# Designing a nanobody against a Rhodococcus DUF7352 protein

The target was a DUF7352 domain-containing protein from Rhodococcus, possibly a single domain of the full protein.

Target sequence: MHGPAAPVPAIHTSDYGIGDRAVRTRTIHRVNFEITDTVTVDLPTGARLLHVAPCRQHPDRRIDLWYECRVGVPARPHTLHVEGTGHPIVDDALYVGTVVASNGLVWHVYLDARLAQEVVLP

Starting nanobody, numbered sequentially along the chain: EVQLVESGGGLVQPGGSLRLSCVGSGRISDYFFTGWYRQAPGQEPEFLARIGRNGVTRYADSVKGRFTISRDLAKSTVYLQMDYLKPEDTAVYYCNALLLSTQRGAWGQGTQVTVSS

The two are predicted to dock like this:
Amino acid sequence: MHGPAAPVPAIHTSDYGIGDRAVRTRTIHRVNFEITDTVTVDLPTGARLLHVAPCRQHPDRRIDLWYECRVGVPARPHTLHVEGTGHPIVDDALYVGTVVASNGLVWHVYLDARLAQEVVLP
Amino acid sequence: EVQLVESGGGLVQPGGSLRLSCVGSGRISDYFFTGWYRQAPGQEPEFLARIGRNGVTRYADSVKGRFTISRDLAKSTVYLQMDYLKPEDTAVYYCNALLLSTQRGAWGQGTQVTVSS
């Protein structure tokens, strides 16, 4: 059965009913930060932290943190602590993940719980 | 390898102030952090303050509001300003740094601070 080649109308996410549910849609994003003792990153409220890895462009100096979040939720500042193996851990810090930098050094990422907003740890 | 030299310790009356200095021999850009610990006889070392590569500071709750860490990048020097000193602040104060490139630490020799009438 060969139908005519009539164009299919463009479907917007709102037209498909996806727009009415956009607040339920989850997407994956990345923040990038320098390997330093204490750093602030912006994360949406309710973000689920997924993974940390060396930054692809600067794998000995920067860390990527991936998270998923709901579309449209505004970001808020969160404090991270980066610790080397054997370093003292900041009190009230929550483990996020460990990266092996391209130079072989190992860094552990913690979220400062006293300053944390509502996020979900990996 | 980084060498650290503390100075500025001494005898001070309760309520007084001292400023400790820590001079490092390495390049400041190599420091992951520089910080201060203290140890009184028979006690575990106590973290006081750290300053990271980006200038962000951390303080122990016990000294927050009384102690201030700062640095002079041109002189490769980190300072600890200690105000409203109490007899329980009596200890040997150690400068500590961690190198970013190697994760190796360095400690100074320590400087005695005595708070007494």

Every structure and every effect on binding described here was computed, and none was measured in an experiment.

1. The first candidate combined F32G, G52A and N54R, and it ranked worse than the starting design. In that design, the binder's Phe32 in CDR1 lay against the target's Ile35, Thr36, Asp37, Val82 and Trp107. In CDR2, Asn54 touched target Thr36 and hydrogen-bonded to the backbone of Thr38, while Gly52 only grazed the surface. The variant could not be placed reliably on the target. Losing the aromatic ring was a plausible cause, though the other changes may have contributed. The starting design remained the baseline.

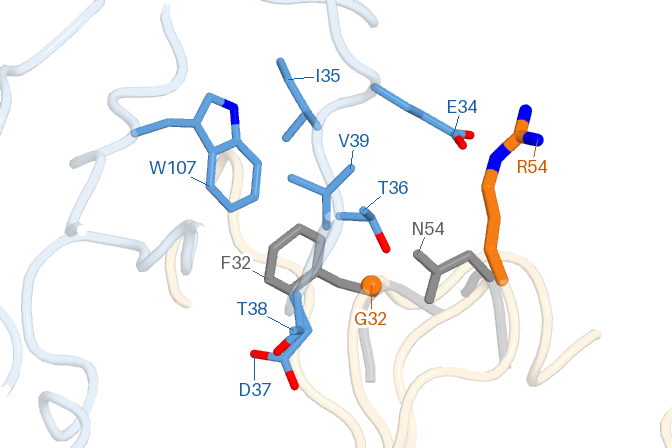
F32G and N54R laid onto the earlier pose near target residues Glu34 to Val39 and Trp107, with old side chains in gray, new ones in orange and the target's residues in blue. The close-ups each come from a single predicted structure, whose polar contacts are dashed; some don't hold up in repeat predictions, and the text doesn't count them.

2. F33N, L98F and T102D together made a better predicted binder. The binder's Phe33 had hardly reached the target, whereas Asn33 sat against target Asp37 and hydrogen-bonded to it. In CDR3, Phe98 kept the contact Leu98 had made with target His87 and extended it to Pro88. Position 102 stayed peripheral. Elsewhere, binder Arg58 and Gln103 gained hydrogen bonds involving target Asp91 and His87, respectively. An amide beside a carboxylate and a ring beside histidine and proline both made chemical sense, but neither could take sole credit. All three changes entered the baseline.

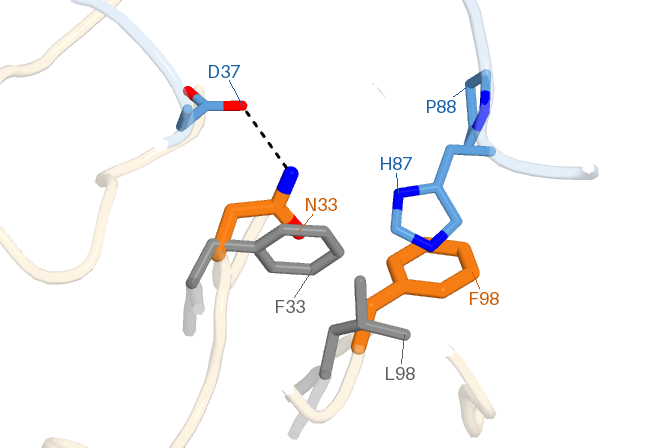
L98F and F33N with the target's Asp37, His87 and Pro88.

3. Pairing R50L with R53D in CDR2 was predicted to diminish binding sharply. The binder's Arg50 had formed salt bridges with target Asp37 and Glu83, and Arg53 had paired with target Glu34. No dependable model of the new complex emerged. This acidic surface was probably ill served by a hydrocarbon in place of one positive charge and a negative charge in place of the other.

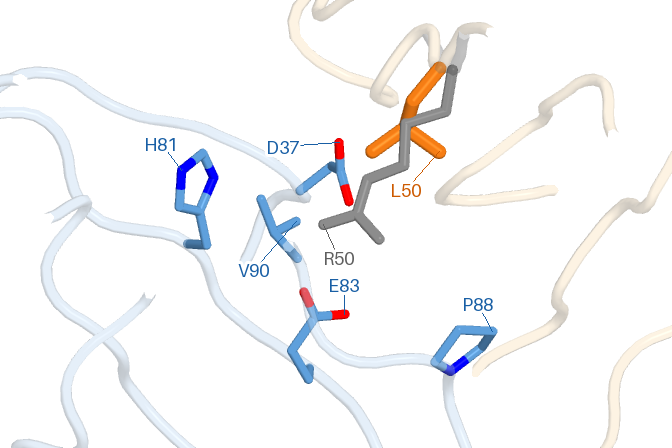
R50L laid onto the earlier pose, with target Asp37, His81, Glu83, Pro88 and Val90.

4. A candidate carrying R50Q, D102L and Q103F also ranked far worse. Its position on the target was uncertain, so only the former contacts offered clues. Glutamine could not reproduce binder Arg50's salt bridges. Binder Gln103 had rested against target Leu105 and Trp107 while hydrogen-bonding to the backbone of Val106, a bond that a phenylalanine side chain cannot make. Either loss seemed more likely to matter than replacing the peripheral Asp102.

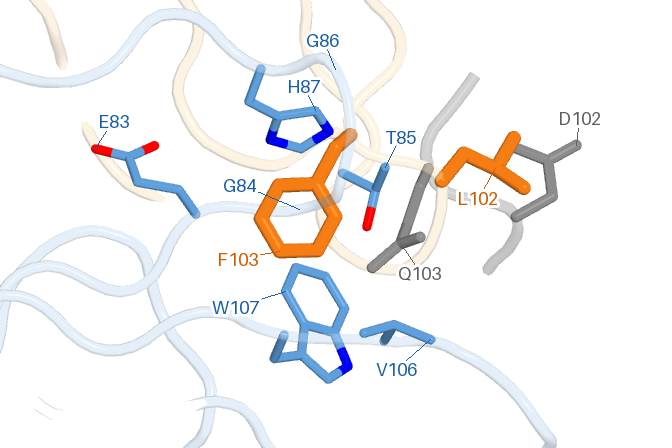
Q103F and D102L laid onto the earlier pose, with target Glu83 to His87, Val106 and Trp107.

5. F32Y on its own was predicted to boost binding. The binder's Tyr32 kept the phenylalanine's contacts with target Ile35, Thr36, Asp37, Val82 and Trp107, and it reached His87 too. It also formed hydrogen bonds to the target backbone at Thr36, Asp37 and Val82, while binder Gln103 settled against target Gly84. The site appeared to suit a ring that covers nonpolar surface and brings a hydroxyl for the polar backbone groups nearby. Tyr32 joined the baseline.

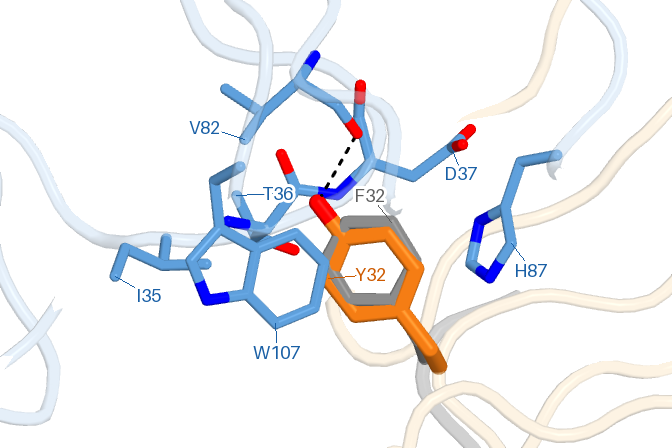
F32Y among the target's Ile35, Thr36, Asp37, Val82, His87 and Trp107.

6. With N33R and F98L, the nanobody became a much poorer predicted binder. The changes removed binder Asn33, which had hydrogen-bonded to target Asp37, and the Phe98 ring, which had covered target His87 and Pro88. The resulting binding mode was unreliable. Arginine might seem a natural partner for aspartate, but it may have been too bulky here. The return to leucine at 98 could also have been responsible.

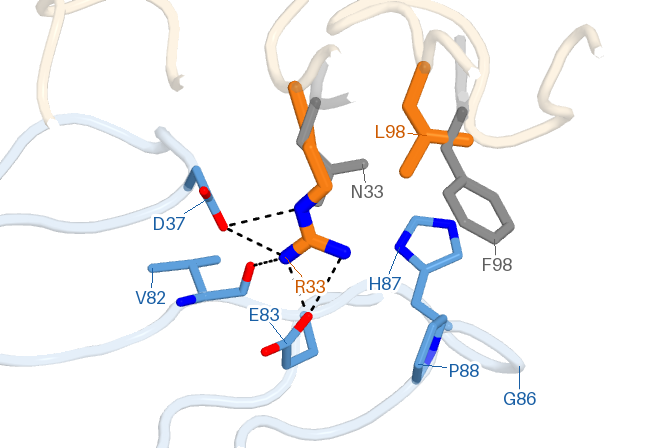
N33R and F98L with target Asp37, Val82, Glu83, Gly86, His87 and Pro88.

7. Y32I with R53Q ranked far below the baseline. Isoleucine has neither the flat ring nor the hydroxyl of binder Tyr32, and glutamine lacks the charge that binder Arg53 had offered target Glu34. Without a trustworthy structure, the explanation was tentative, but hydrophobicity alone may not have been enough at position 32.

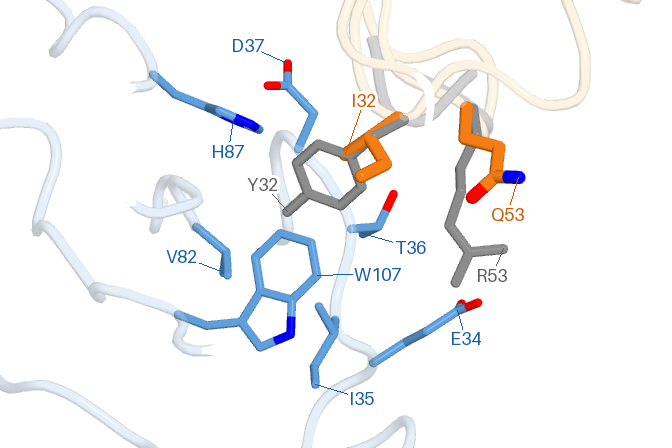
Y32I and R53Q laid onto the earlier pose, with target Glu34 to Asp37, Val82, His87 and Trp107.

8. The single change Y32R was predicted to bind much more weakly. The binder's Arg32 did gain salt bridges with target Asp37 and Glu83, and it hydrogen-bonded to His87 and the Val82 backbone. However, it gave up the tyrosine's snug fit against Ile35 and Val82 and the backbone bonds at Thr36 and Asp37. Binder Asn54, Arg58 and Gln103 also lost contacts, although Leu100 gained one with target Ile35. New ion pairs apparently could not compensate for a well-fitted aromatic ring.

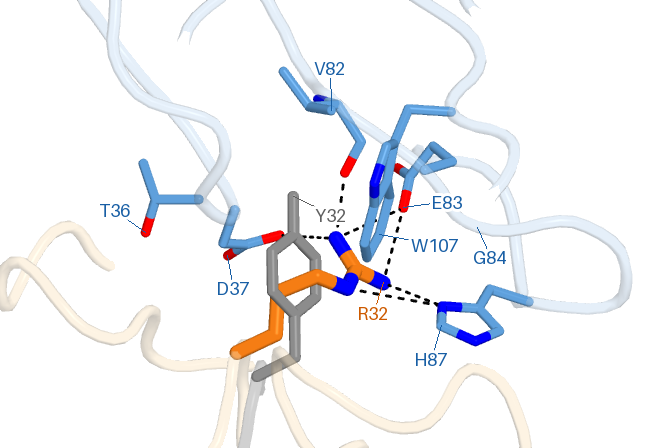
Y32R with the target's Thr36, Asp37, Val82, Glu83, His87 and Trp107.

9. R50K and R58F, both in CDR2, produced a far better predicted binder. The binder's Lys50 preserved the salt bridges with target Asp37 and Glu83 and added a hydrogen bond to His81. Binder Arg58 had made hydrogen bonds and a salt bridge with target Asp112, but it had also sat close to the like charge of target Arg114. Phe58 instead spread across target Thr38, Thr79, His81, Val90, Asp112 and Arg114. Binder Asn33 also gained a hydrogen bond to target Glu83. Broader packing and relief from repulsion probably helped, though the two changes were not tested separately. Both were carried into the baseline.

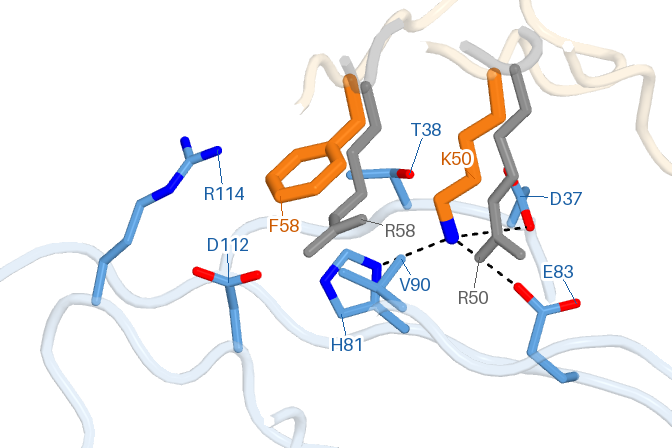
R58F and R50K with target Asp37, Thr38, His81, Glu83, Val90, Asp112 and Arg114.

10. Combining R53D and Y59M was predicted to weaken binding greatly. The binder's Asp53 hydrogen-bonded to target Thr36, but the arginine's salt bridge with Glu34 and its bond to the Ile35 backbone were gone. Binder Asn54 also slipped off target Thr36. Met59 retained the backbone hydrogen bond that Tyr59 had made with target Arg114. Placing an acid near Glu34 was therefore the more evident suspect, although Y59M could not be cleared.

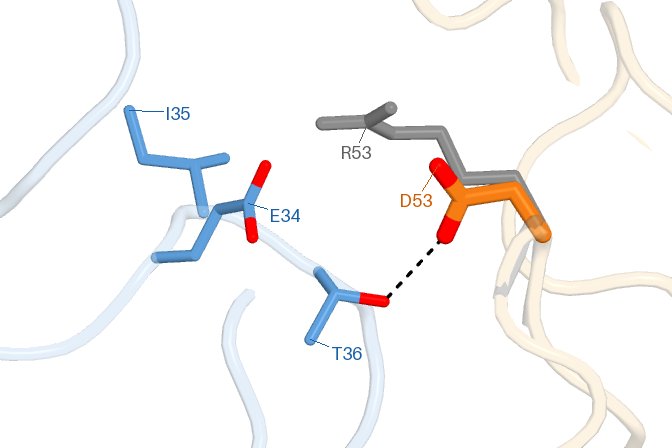
R53D with the target's Glu34, Ile35 and Thr36.

11. V56I left the ranking essentially unchanged. The binder's Ile56 leaned on target Thr38 just as valine had, and its extra carbon found no new partner. Binder Arg53 lost its bonds to target Glu34 and Ile35 in this model without an evident penalty, which suggested that those bonds were not indispensable. The baseline kept Val56.

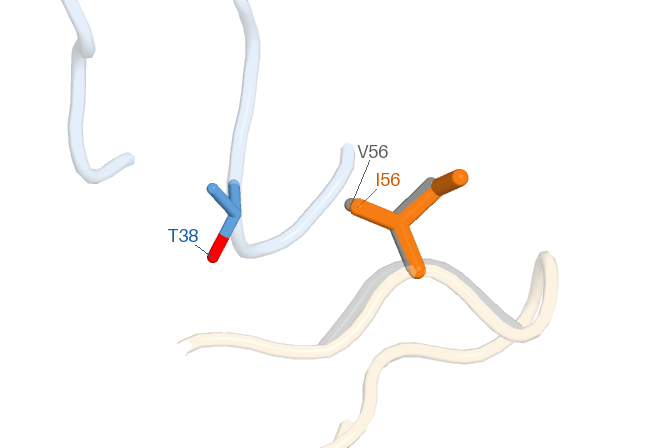
V56I beside the target's Thr38.

12. Q103I, in CDR3, gave a poorer predicted binder. The binder's Gln103 had nestled against target Gly84, Leu105 and Trp107, hydrogen-bonding to the Val106 backbone and, through its own backbone, to His87. Ile103 held no consistent contact. Binder Leu100 and Ser101 picked up interactions with target His87, Leu105 and Thr85, while Arg53 again lost its bonds. Despite the hydrophobic neighbours, this site seemed to need glutamine's reach and polar tip.

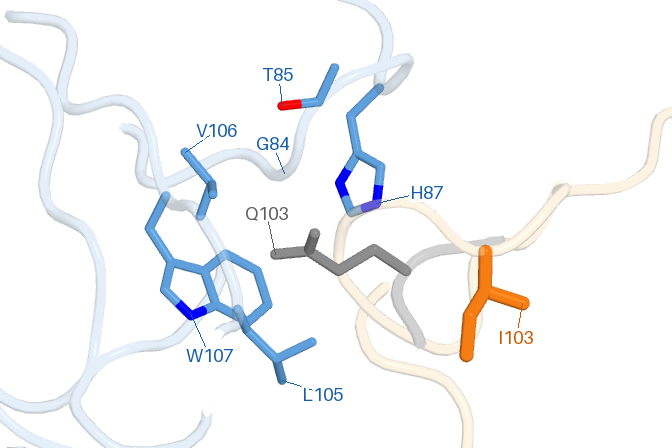
Q103I with target Gly84, Thr85, His87, Leu105, Val106 and Trp107.

13. The candidate with Y32N and I51L ranked far worse. The binder's Ile51 had only brushed target Asp37, whereas Tyr32 had been central to the interface. The variant yielded no convincing placement. Asparagine can form hydrogen bonds but was probably too small to fill the tyrosine's space, though an effect of Leu51 on the nanobody's shape remained possible.

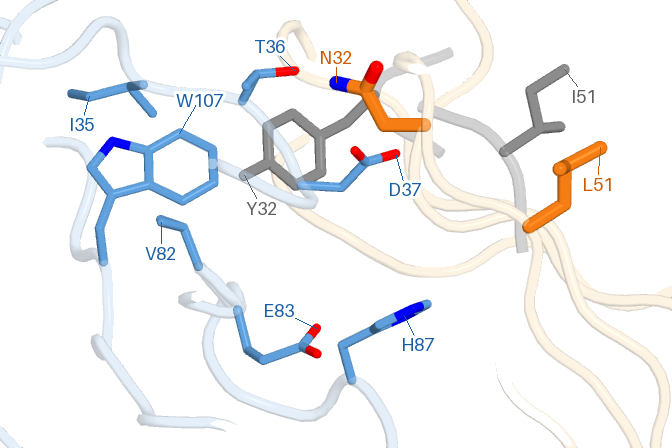
Y32N and I51L with target Ile35 to Asp37, Val82, Glu83, His87 and Trp107.

14. F98H alone was predicted to diminish binding substantially. The binder's His98 still touched target His87 but no longer reached Pro88. The effect spread to binder Tyr32, which lost its hold on target Ile35 and Thr36. New contacts from binder Tyr32, Asn33 and Lys50 to target His87, Asp37 and Val90, respectively, did not make up the difference. The larger, less polar phenylalanine ring seemed to cover this target loop better and may have helped keep Tyr32 seated.

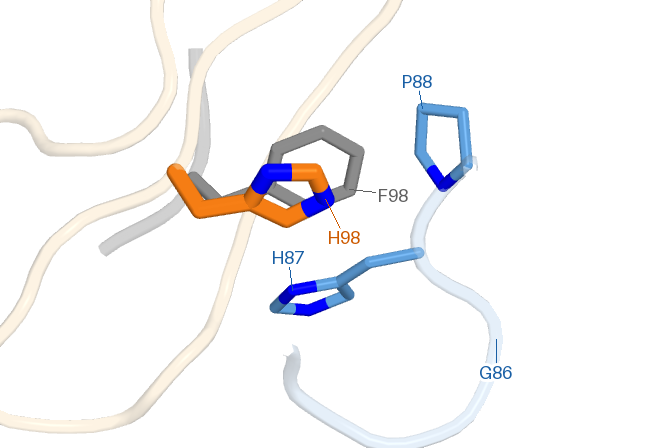
F98H with the target's Gly86, His87 and Pro88.

15. Q103R made a much poorer predicted binder. The complex was too uncertain to show what replaced binder Gln103's contacts with target Gly84, Leu105, Val106 and Trp107. Arginine can donate hydrogen bonds, but it is longer and charged. Taken with the isoleucine result, this suggested a site that was particular about both size and polarity.

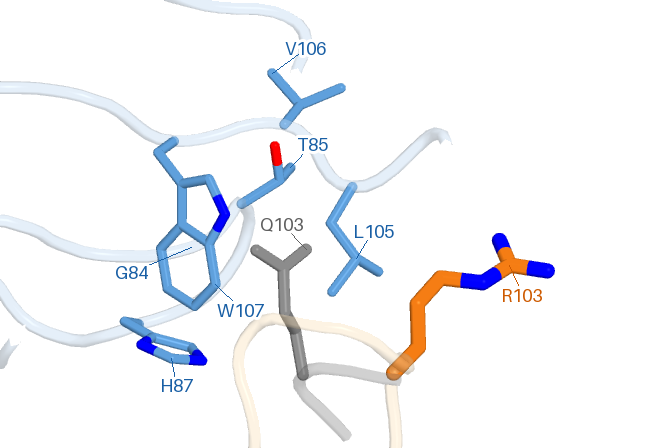
Q103R laid onto the earlier pose, with target Gly84, Thr85, His87 and Leu105 to Trp107.

16. Together, V56R, F58M and S101Q were predicted to bind far more weakly. The binder's Arg56 merely skimmed target Thr38, Val39 and Thr40, where valine had sat firmly on Thr38. Of the broad target patch beneath binder Phe58, methionine retained only His81. Position 101 remained at the fringe, near target Leu105. The shrunken footprint at 58 was the most conspicuous loss, although its share of the outcome was not isolated.

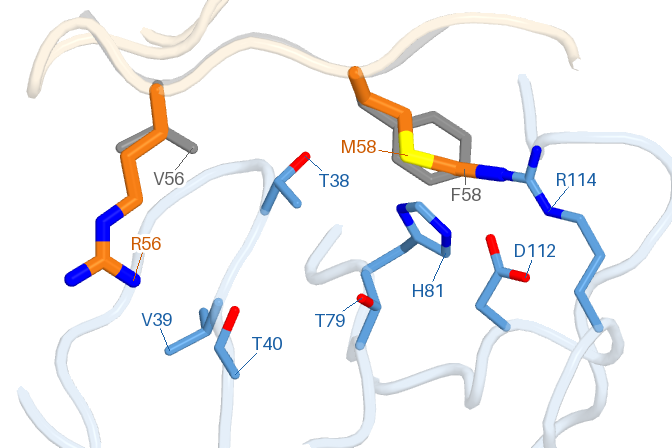
F58M and V56R with target Thr38 to Thr40, Thr79, His81, Asp112 and Arg114.

17. Y32F, N33R and K50R in combination ranked far worse. The binder's Phe32 kept the ring contacts but lost the hydrogen bonds to the target backbone. Binder Arg33 formed salt bridges with target Asp37 and Glu83 and hydrogen-bonded to His87. Arg50 paired with the same acids, without lysine's bond to His81. Binder Val56 and Phe58 also drew away from target Thr38 and Thr79, respectively. Two arginines may have crowded the acidic patch, but undoing F32Y probably carried a cost of its own.

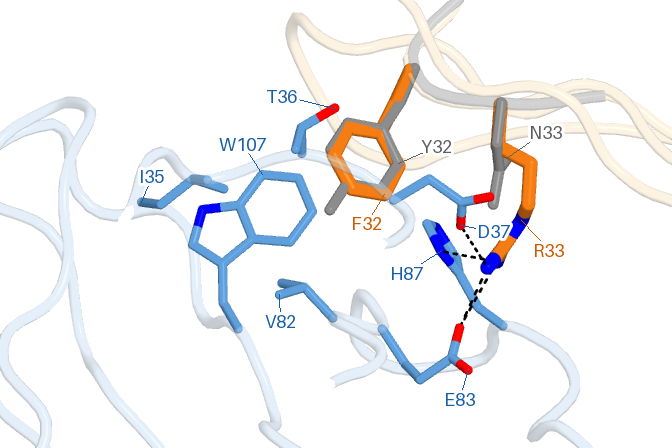
Y32F and N33R with target Ile35 to Asp37, Val82, Glu83, His87 and Trp107.

The best design overall was candidate 9, which carried F32Y, F33N, R50K, R58F, L98F and T102D. It ranked far better than the starting nanobody, and its interface was modelled with confidence. Its framework also took part, with Tyr37 against target Pro88, Phe47 against target Val90, and Asp61 in a salt bridge with target Arg114.

Final sequence: EVQLVESGGGLVQPGGSLRLSCVGSGRISDYYNTGWYRQAPGQEPEFLAKIGRNGVTFYADSVKGRFTISRDLAKSTVYLQMDYLKPEDTAVYYCNAFLLSDQRGAWGQGTQVTVSS

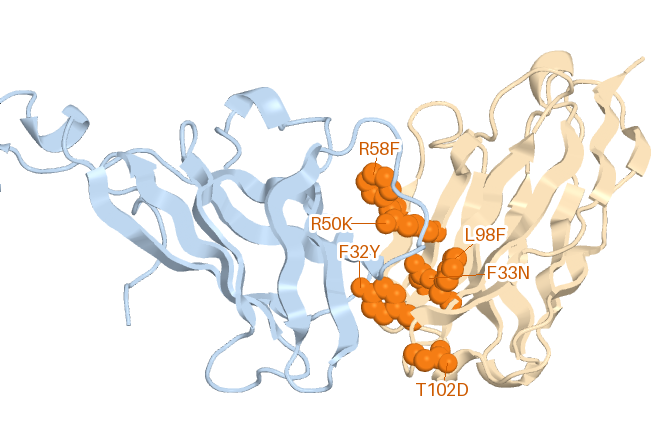
The whole final complex, with the target in pale blue, the binder in pale orange and the side chains that differ from the start as orange spheres.

For this target, the predictions favored aromatic rings at three binder positions. Tyrosine at 32 fitted among target Ile35, Val82 and Trp107 while bonding to the backbone, and phenylalanine at 98 covered target His87 and Pro88. Phenylalanine at 58 spanned the patch around target His81 and Val90, though the evidence for it came only from combined changes.

Among the polar positions, the predictions favored glutamine at 103 against the target strand from Leu105 to Trp107. The acidic pair Asp37 and Glu83 was best met by binder Asn33 and Lys50. Arginine at 53 suited target Glu34, although its bonds came and went, and either valine or isoleucine served at 56.

The predictions argued against nonaromatic residues at 32, histidine at 98, and isoleucine or arginine at 103. Less directly, they discouraged neutralizing position 50, making 53 acidic or putting arginine at 33. Extra salt bridges did not rescue candidates that gave up close packing or hydrogen bonds to the target backbone.